# Fitting a minibinder to a PsrA repressor-like domain

A tryptophan sits at this target's binding site, just past a short loop with acidic residues and prolines. The target is a PsrA tetracyclin repressor-like C-terminal domain-containing protein from Actinomycetes, and a 68-residue minibinder meets it with two helices.

Target sequence: MSIEQLASAFARPMVRALAAGGDELAIMRTVARVATDPPEGWGRLSAKFDRTRKDAVAVLTAKLPGVGRAELNFRTRCAAGLLNWLALAPLGAEVAGKSERQIEQLLLPVVVGALRGASNVR

Starting binder sequence: NSDDPSDPEWQKRKVQKIVNFKAVTKGMLKFSKDEEFREDLKKSIEENEAIAKRRIKEYGLDEKDYLP

Predicted complex (target, then binder):
Amino acid sequence: MSIEQLASAFARPMVRALAAGGDELAIMRTVARVATDPPEGWGRLSAKFDRTRKDAVAVLTAKLPGVGRAELNFRTRCAAGLLNWLALAPLGAEVAGKSERQIEQLLLPVVVGALRGASNVR
Amino acid sequence: NSDDPSDPEWQKRKVQKIVNFKAVTKGMLKFSKDEEFREDLKKSIEENEAIAKRRIKEYGLDEKDYLP
Repeated sequence: MSIEQLASAFARPMVRALAAGGDELAIMRTVARVATDPPEGWGRLSAKFDRTRKDAVAVLTAKLPGVGRAELNFRTRCAAGLLNWLALAPLGAEVAGKSERQIEQLLLPVVVGALRGASNVR
Repeated sequence: NSDDPSDPEWQKRKVQKIVNFKAVTKGMLKFSKDEEFREDLKKSIEENEAIAKRRIKEYGLDEKDYLP
């Protein structure tokens, strides 16, 4: 699995929700809020999401062997945080009238950048 | 914005968060096609209803206000 494929898999639910709007986007907004302030009873689903994140870190470890595990873990959390923010943001002109594919084309480079990171570290 | 577990407003917020999460999980079930994930969602819905009922009773709240 490439970093681009991983980024696409990360972004796909949010891309679909942004394109669809309505109930699907409203559900995704509530998921984003739950992730930042979890209710009692979150445990079953949080365990599922944690496994998905760990699987993503494993892919990144193989593709970016020069990057430490702690930093790769941080990058996956940043990518998830970016996607959660998009659910909560007032995205008018940025997504208005765009297809699922068009939204993916805008979002995918950003998610790839978050996962791949910059080669230049201070 | 009290974090005191004895505060009635905190208690109401805690129950409401569980109920909202249950509703979101039902919404996700409408759009999910993966059988394993669907089973996790169904179990989560049952667990959250049970948790909400326990907290409603514990806090002396009215179930009709949260689980109509």

Every structure and binding change here is a computational prediction, not an experimental observation. Each design is made from, and compared with, the best one so far, called the reference.

## 1. K43E+S44E

What do neighbouring glutamates do in the binder's second helix? With K43E+S44E, predicted affinity decreases. In the reference, binder Lys43 lies against the like-charged target Arg44, while binder Ser44 grazes target Gly41, Arg44 and Leu45. The variant cannot be placed reliably, so its contacts offer no explanation, and neither swap can be singled out.

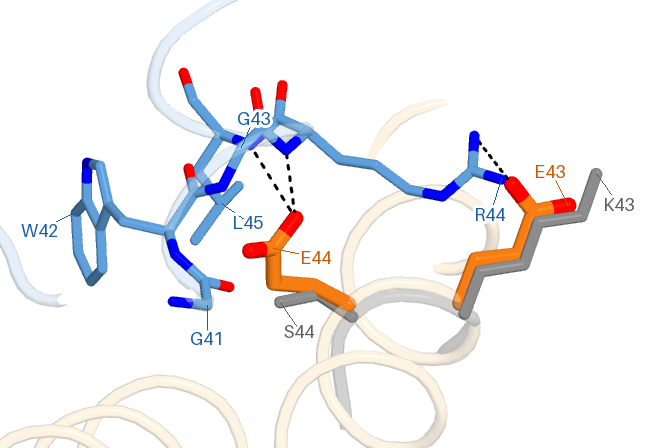
K43E+S44E, with old side chains in gray and new ones in orange, beside target Gly41 through Leu45 in blue. Each close-up shows one of several predicted models, with close polar atoms joined by dashes; the text counts only contacts that most of the models share.

## 2. E47D

Does the length of an acidic side chain matter on that helix? The predicted effect of E47D is negative. Binder Glu47 rests against target Arg44 and forms a salt bridge with it. Aspartate keeps the charge but is a carbon shorter, so it may struggle to reach, though there is no dependable structure to check.

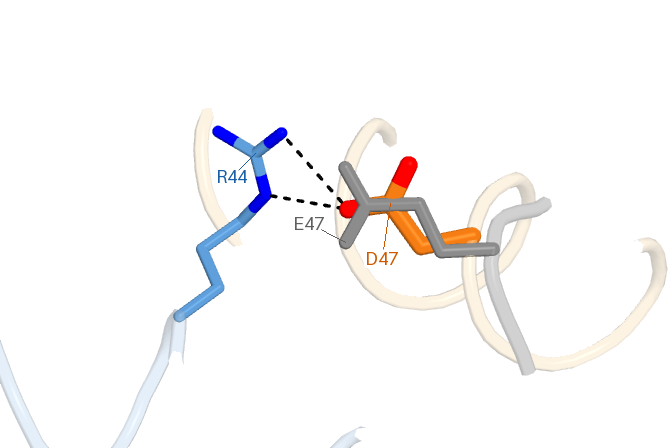
E47D next to target Arg44.

## 3. I18F+E47D

What if that aspartate comes with an aromatic ring in the first helix? I18F+E47D decreases predicted affinity. Binder Ile18 originally leans on target Glu40, and where the phenylalanine would settle is uncertain. Since E47D is unfavorable alone, this design says little about the ring.

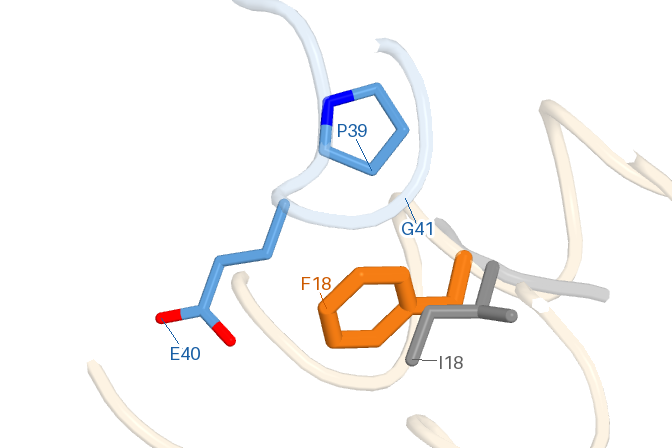
I18F near target Pro39, Glu40 and Gly41.

## 4. K17P

How does the first helix respond to proline? For K17P, the predicted effect is negative. Binder Lys17 forms a salt bridge with target Asp37 and touches target Pro39. Proline removes the charge and tends to disrupt helices, either of which could explain why no clear binding arrangement emerges.

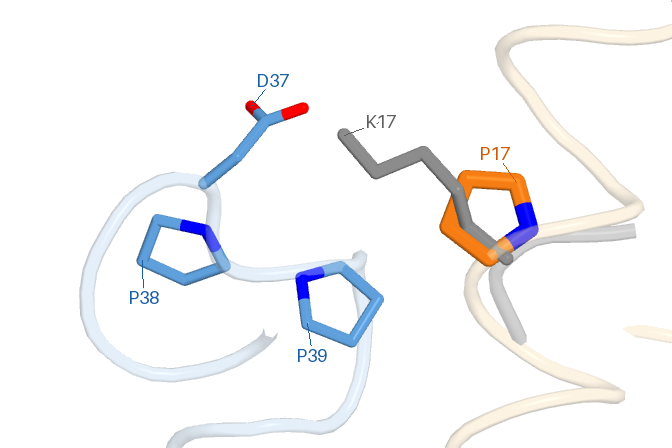
K17P laid onto the earlier design's pose, beside target Asp37, Pro38 and Pro39.

## 5. F21Y+V24D

What happens when the middle of the first helix becomes more polar? Predicted affinity decreases with F21Y+V24D. Binder Phe21 nestles among target Val34, Pro39, Gly41, Trp42 and Leu45, while binder Val24 meets target Thr30. The variant's placement is unreliable, and the paired swaps leave the cause open.

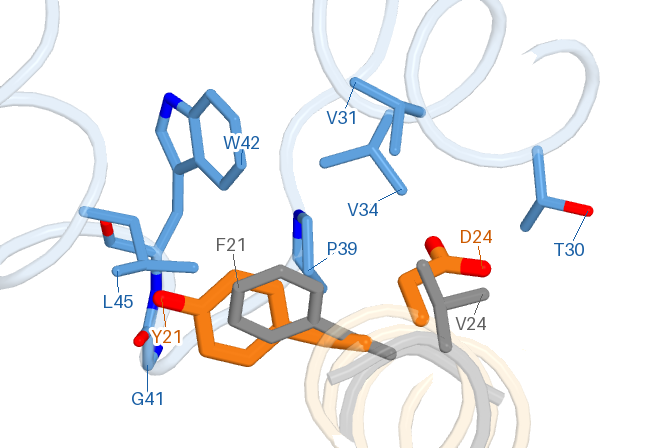
F21Y+V24D overlaid on the earlier pose, with target residues including Thr30, Val34, Trp42 and Leu45.

## 6. F31R+K43E

How about an arginine on the first helix and a glutamate on the second? F31R+K43E greatly increases predicted affinity and becomes the reference.

Binder Phe31 lies against target Glu24 and Ile27, whereas the new Arg31 runs along target Asp23, Ala26 and Ile27 and forms a salt bridge with Asp23. Binder Glu43 turns the like-charge encounter with target Arg44 into a salt bridge. Both swaps plausibly improve the charge match, but their shares cannot be separated.

Elsewhere, binder Lys17 gains a hydrogen bond to the backbone of target Pro38, and binder Met28 reaches target Thr30. Binder Phe37 trades target Lys48 for Ile27, and binder Asp40 loses its bridge to target Arg44.

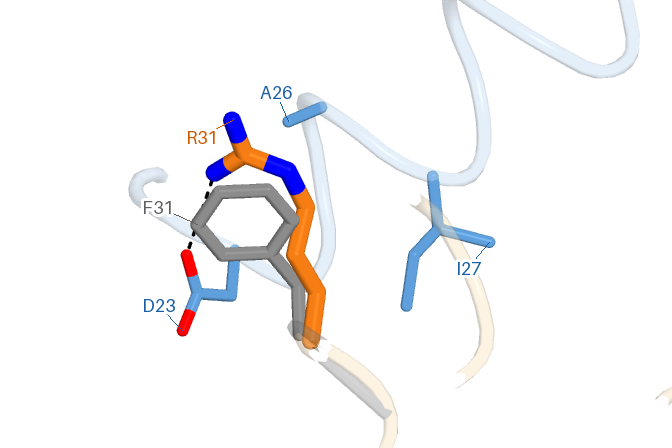
F31R beside target Asp23, Ala26 and Ile27, with the old binder laid onto the new pose.

## 7. K17E

What follows from reversing the charge at binder position 17? The predicted effect of K17E is strongly negative. Lysine engages the target loop through the side chains of Asp37 and Pro39 and the backbone of Pro38. Glutamate cannot donate that backbone hydrogen bond and would probably repel Asp37. No trustworthy complex is predicted.

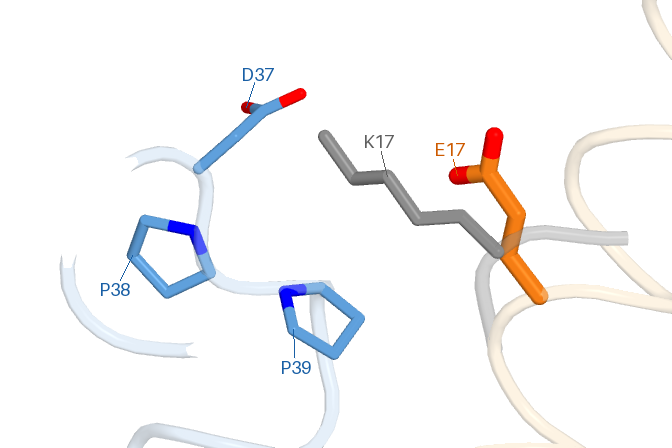
K17E facing target Asp37, Pro38 and Pro39.

## 8. V24Y

Does a larger side chain at binder position 24 make a difference? V24Y leaves predicted affinity about the same, and the reference keeps valine. Tyrosine retains the contact with target Thr30 and adds target Val34, while binder Arg54 gains a salt bridge to target Glu40. Extra contacts need not bring a predicted gain.

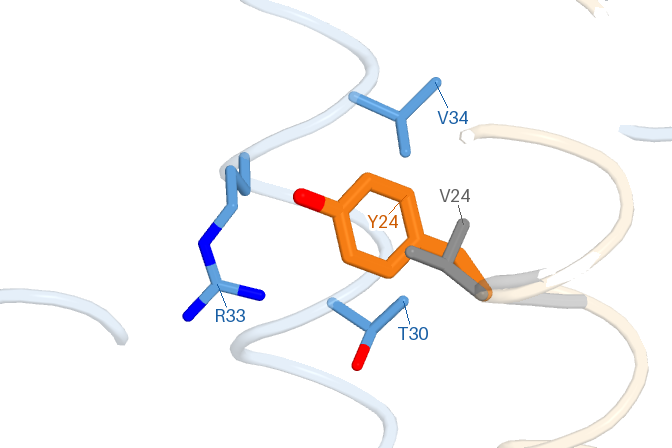
V24Y alongside target Thr30, Arg33 and Val34.

## 9. K17T

How does a small, neutral residue fare at binder position 17? With K17T, predicted affinity decreases sharply. The variant has no well-defined placement, but threonine lacks the charge and probably the reach that lysine offers target Asp37 and Pro38. Together with the proline and glutamate results, this suggests that losing lysine's interactions is itself costly.

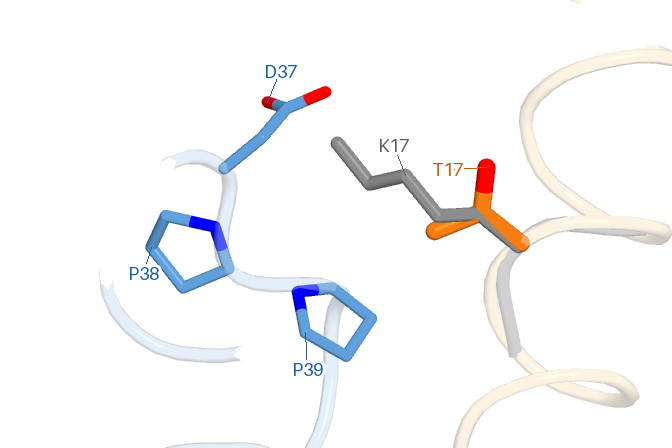
K17T superimposed on the earlier pose, near target Asp37, Pro38 and Pro39.

## 10. L41F+I51N

What if one nonpolar residue of the second helix grows and another turns polar? L41F+I51N has a large negative predicted effect. Binder Leu41 touches target Leu45, and binder Ile51 rests on target Glu40. The ring might crowd its neighbours, or asparagine might pack poorly, but without a reliable structure or separate swaps these remain guesses.

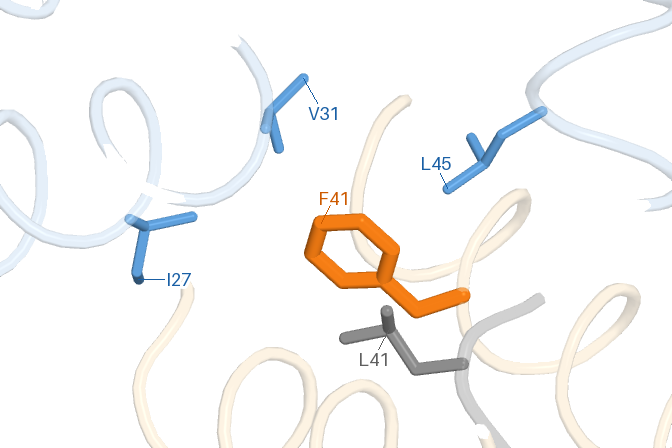
L41F with target Ile27, Val31 and Leu45.

## 11. F21H+E43P

What comes of histidine in the first helix and proline in the second? Predicted affinity decreases steeply with F21H+E43P. Histidine is smaller and more polar than binder Phe21, which fills the patch around target Trp42. Proline removes the charge that pairs with target Arg44 and may distort the helix. Either could be responsible, and the bound arrangement is unresolved.

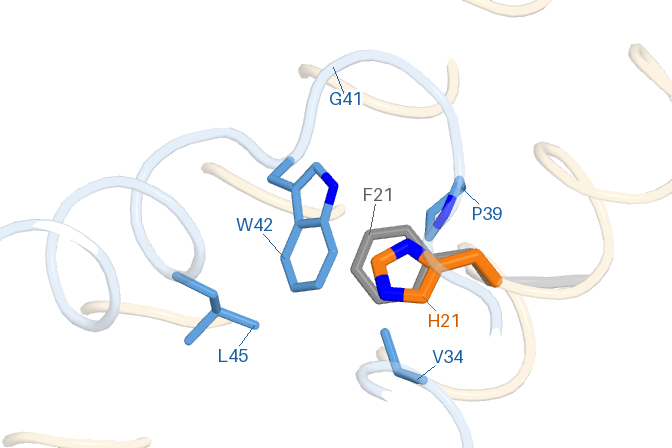
F21H among target Val34, Pro39, Gly41, Trp42 and Leu45.

## 12. K14H

What does histidine do earlier in the first helix? The predicted effect of K14H is positive, and this design becomes the reference. Binder Lys14 lies against target Glu40 in a salt bridge; His14 makes a hydrogen bond instead, and binder Arg54 picks up a bridge to Glu40. With binder Arg55 also there, histidine may ease a crowding of positive charge. The Arg54 bridge alone is a doubtful explanation, since it also appears with V24Y.

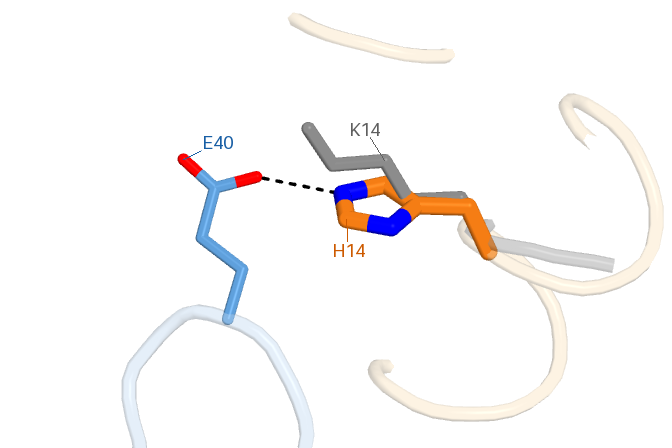
K14H next to target Glu40.

## 13. R31S+E43K

What happens with serine at binder position 31 and lysine back at 43? R31S+E43K greatly decreases predicted affinity. Serine still touches target Asp23 and Ile27, but loses target Ala26 and the salt bridge to Asp23. Lysine again puts a positive charge beside target Arg44. This supports the importance of charge matching without showing which position matters more.

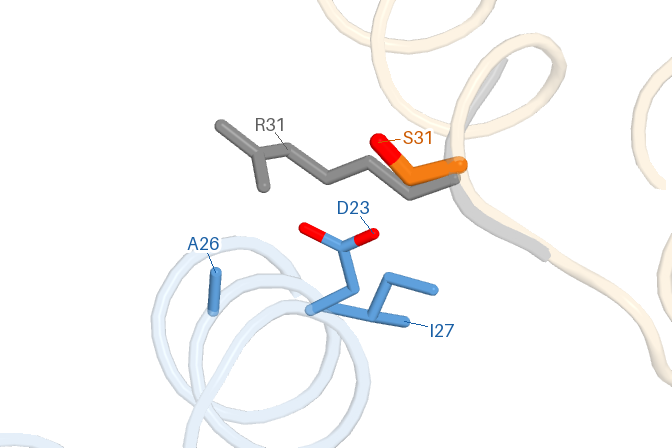
R31S beside target Asp23, Ala26 and Ile27.

## 14. F21Y

Does adding just a hydroxyl to binder Phe21 matter? Here the predicted effect of F21Y is strongly negative. Tyrosine keeps target Val34, Pro39 and Trp42 but loses Leu45, while binder Asp40 gains contact with target Lys48. In this reference, accommodating the hydroxyl may shift the ring off part of its nonpolar seat.

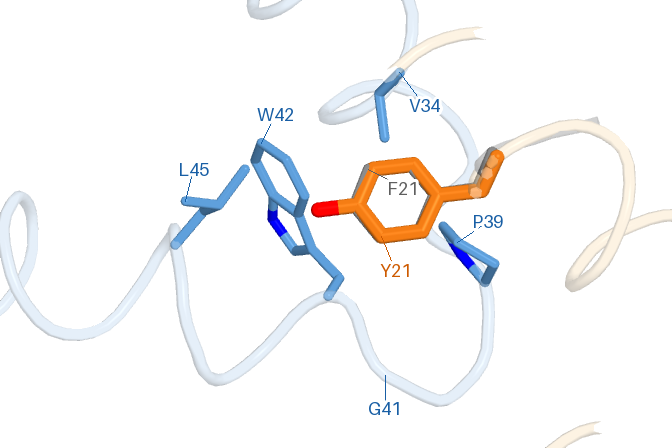
F21Y amid target Val34, Pro39, Gly41, Trp42 and Leu45.

## 15. E43L

What if binder position 43 carries no charge? Predicted affinity is essentially unchanged by E43L, so glutamate stays. Leucine still lies against target Arg44 but cannot form the salt bridge. Avoiding a positive charge here may therefore matter more than supplying a negative one.

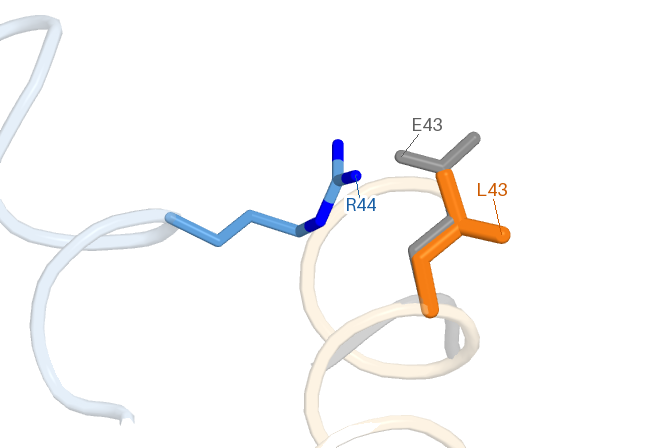
E43L against target Arg44.

## 16. F21N

How does a small amide compare with the ring at binder position 21? F21N brings a large decrease in predicted affinity. Of target Val34, Pro39, Trp42 and Leu45, asparagine retains only Pro39. Binder Val24 also loses target Thr30, and binder Met28 loses target Ile27, suggesting that the ring helps seat this stretch of helix.

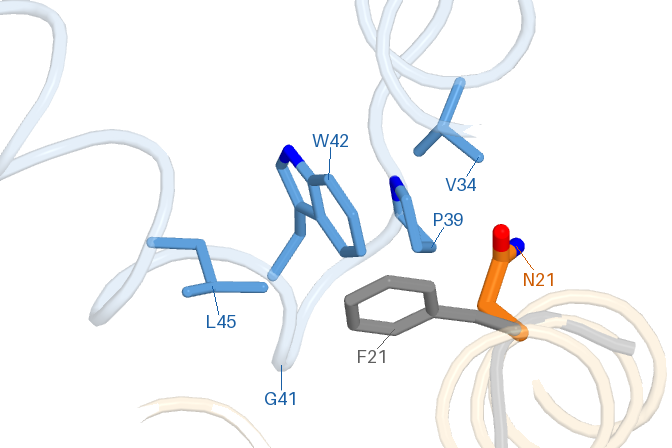
F21N with target Val34, Pro39, Gly41, Trp42 and Leu45.

## 17. V24D

What does aspartate do at binder position 24 as a single swap? Predicted affinity increases with V24D, which joins the reference. Aspartate preserves valine's contact with target Thr30 and adds a salt bridge to target Arg33, the likely source of the gain. The same swap belongs to the unfavorable pair in design 5, so a pair's result need not hold for each member in another setting.

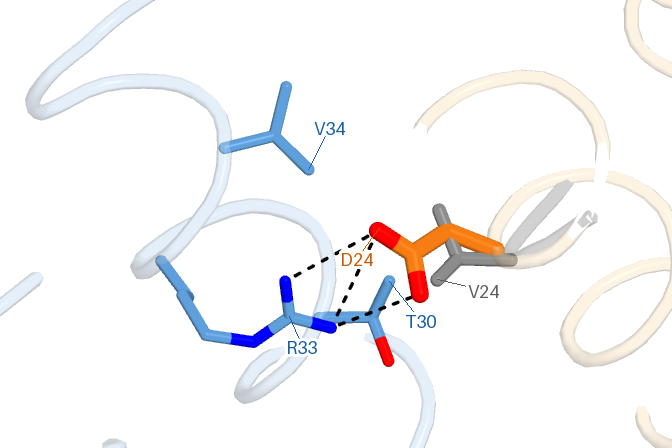
V24D near target Thr30, Arg33 and Val34.

## 18. T25I

Does a more hydrophobic residue at the next binder position change anything? The predicted effect of T25I is about neutral, and it is not carried forward. Threonine and isoleucine both only skim target Leu45, which may explain the indifference. Binder Phe21 gains contact with target Gly41, and binder Asn48 hydrogen-bonds to that glycine's backbone, without evident benefit.

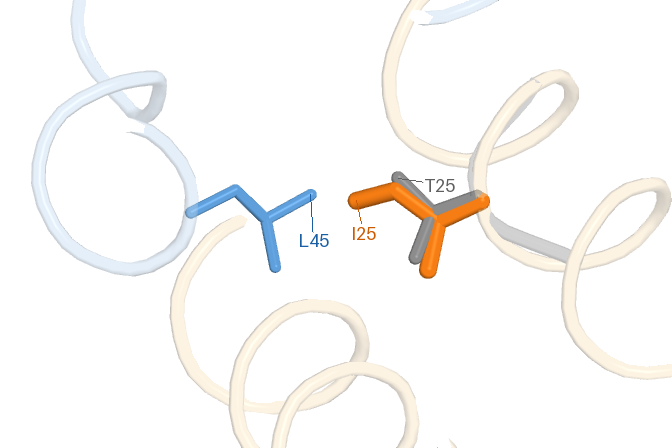
T25I beside target Leu45.

## 19. F21Y

How does tyrosine at binder position 21 fare with Asp24 in place? This time F21Y leaves predicted affinity roughly level, and the reference keeps phenylalanine. Tyrosine holds target Val34, Pro39, Trp42 and Leu45, although binder Ser44 loses its contact with Leu45. The contrast with design 14 suggests that the hydroxyl is tolerated when the ring stays fully seated, perhaps helped by binder Asp24's bridge to target Arg33.

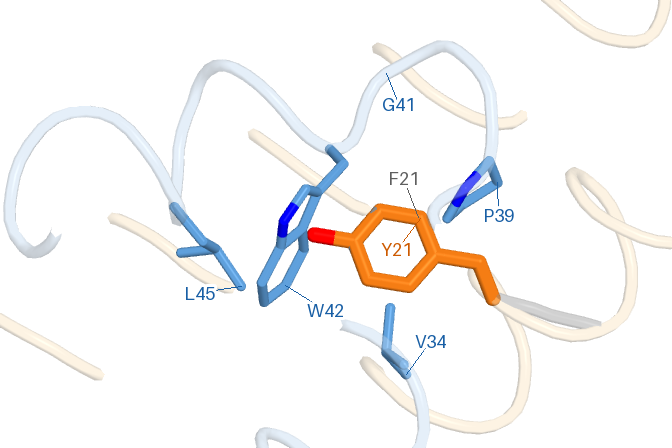
F21Y surrounded by target Val34, Pro39, Gly41, Trp42 and Leu45.

## What this target wants from a binder

The best overall is design 17, carrying K14H+V24D+F31R+K43E. Its predicted affinity is far above that of the starting binder, and its interface is modelled with confidence.

Final binder sequence: NSDDPSDPEWQKRHVQKIVNFKADTKGMLKRSKDEEFREDLKESIEENEAIAKRRIKEYGLDEKDYLP

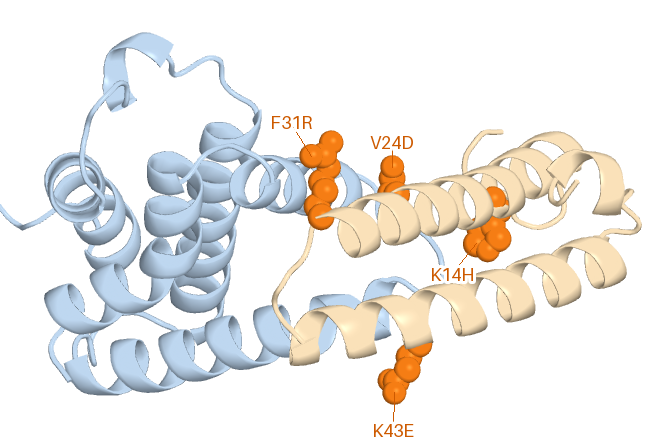
The whole final complex, with the target in pale blue, the binder in pale orange and side chains that differ from the start as orange spheres.

On the first helix, the predictions favor phenylalanine at binder position 21, against target Val34, Pro39, Trp42 and Leu45. Around that nonpolar centre they favor matched polar partners: binder Lys17 for target Asp37 and the Pro38 backbone, binder His14 for target Glu40, and binder Asp24 for target Arg33. Binder Arg31 appears to suit target Asp23, though it is only ever changed alongside position 43.

On the second helix, target Arg44 is best served by glutamate at binder position 47, with either glutamate or leucine at 43. The best design also keeps binder Leu41 and Ile51 for packing, binder Glu36 and Asp40 opposite target Lys48, and binder Arg54 and Arg55 opposite target Glu40, although none of these is tested alone.

In the binder, the predictions argue against replacing Lys17, shortening Glu47 or putting a small polar residue at 21, and probably against a positive charge at 43 or proline within the helices. Tyrosine at 21 depends on its surroundings and at best matches phenylalanine, while extra bulk at 24 or 25 brings no predicted gain.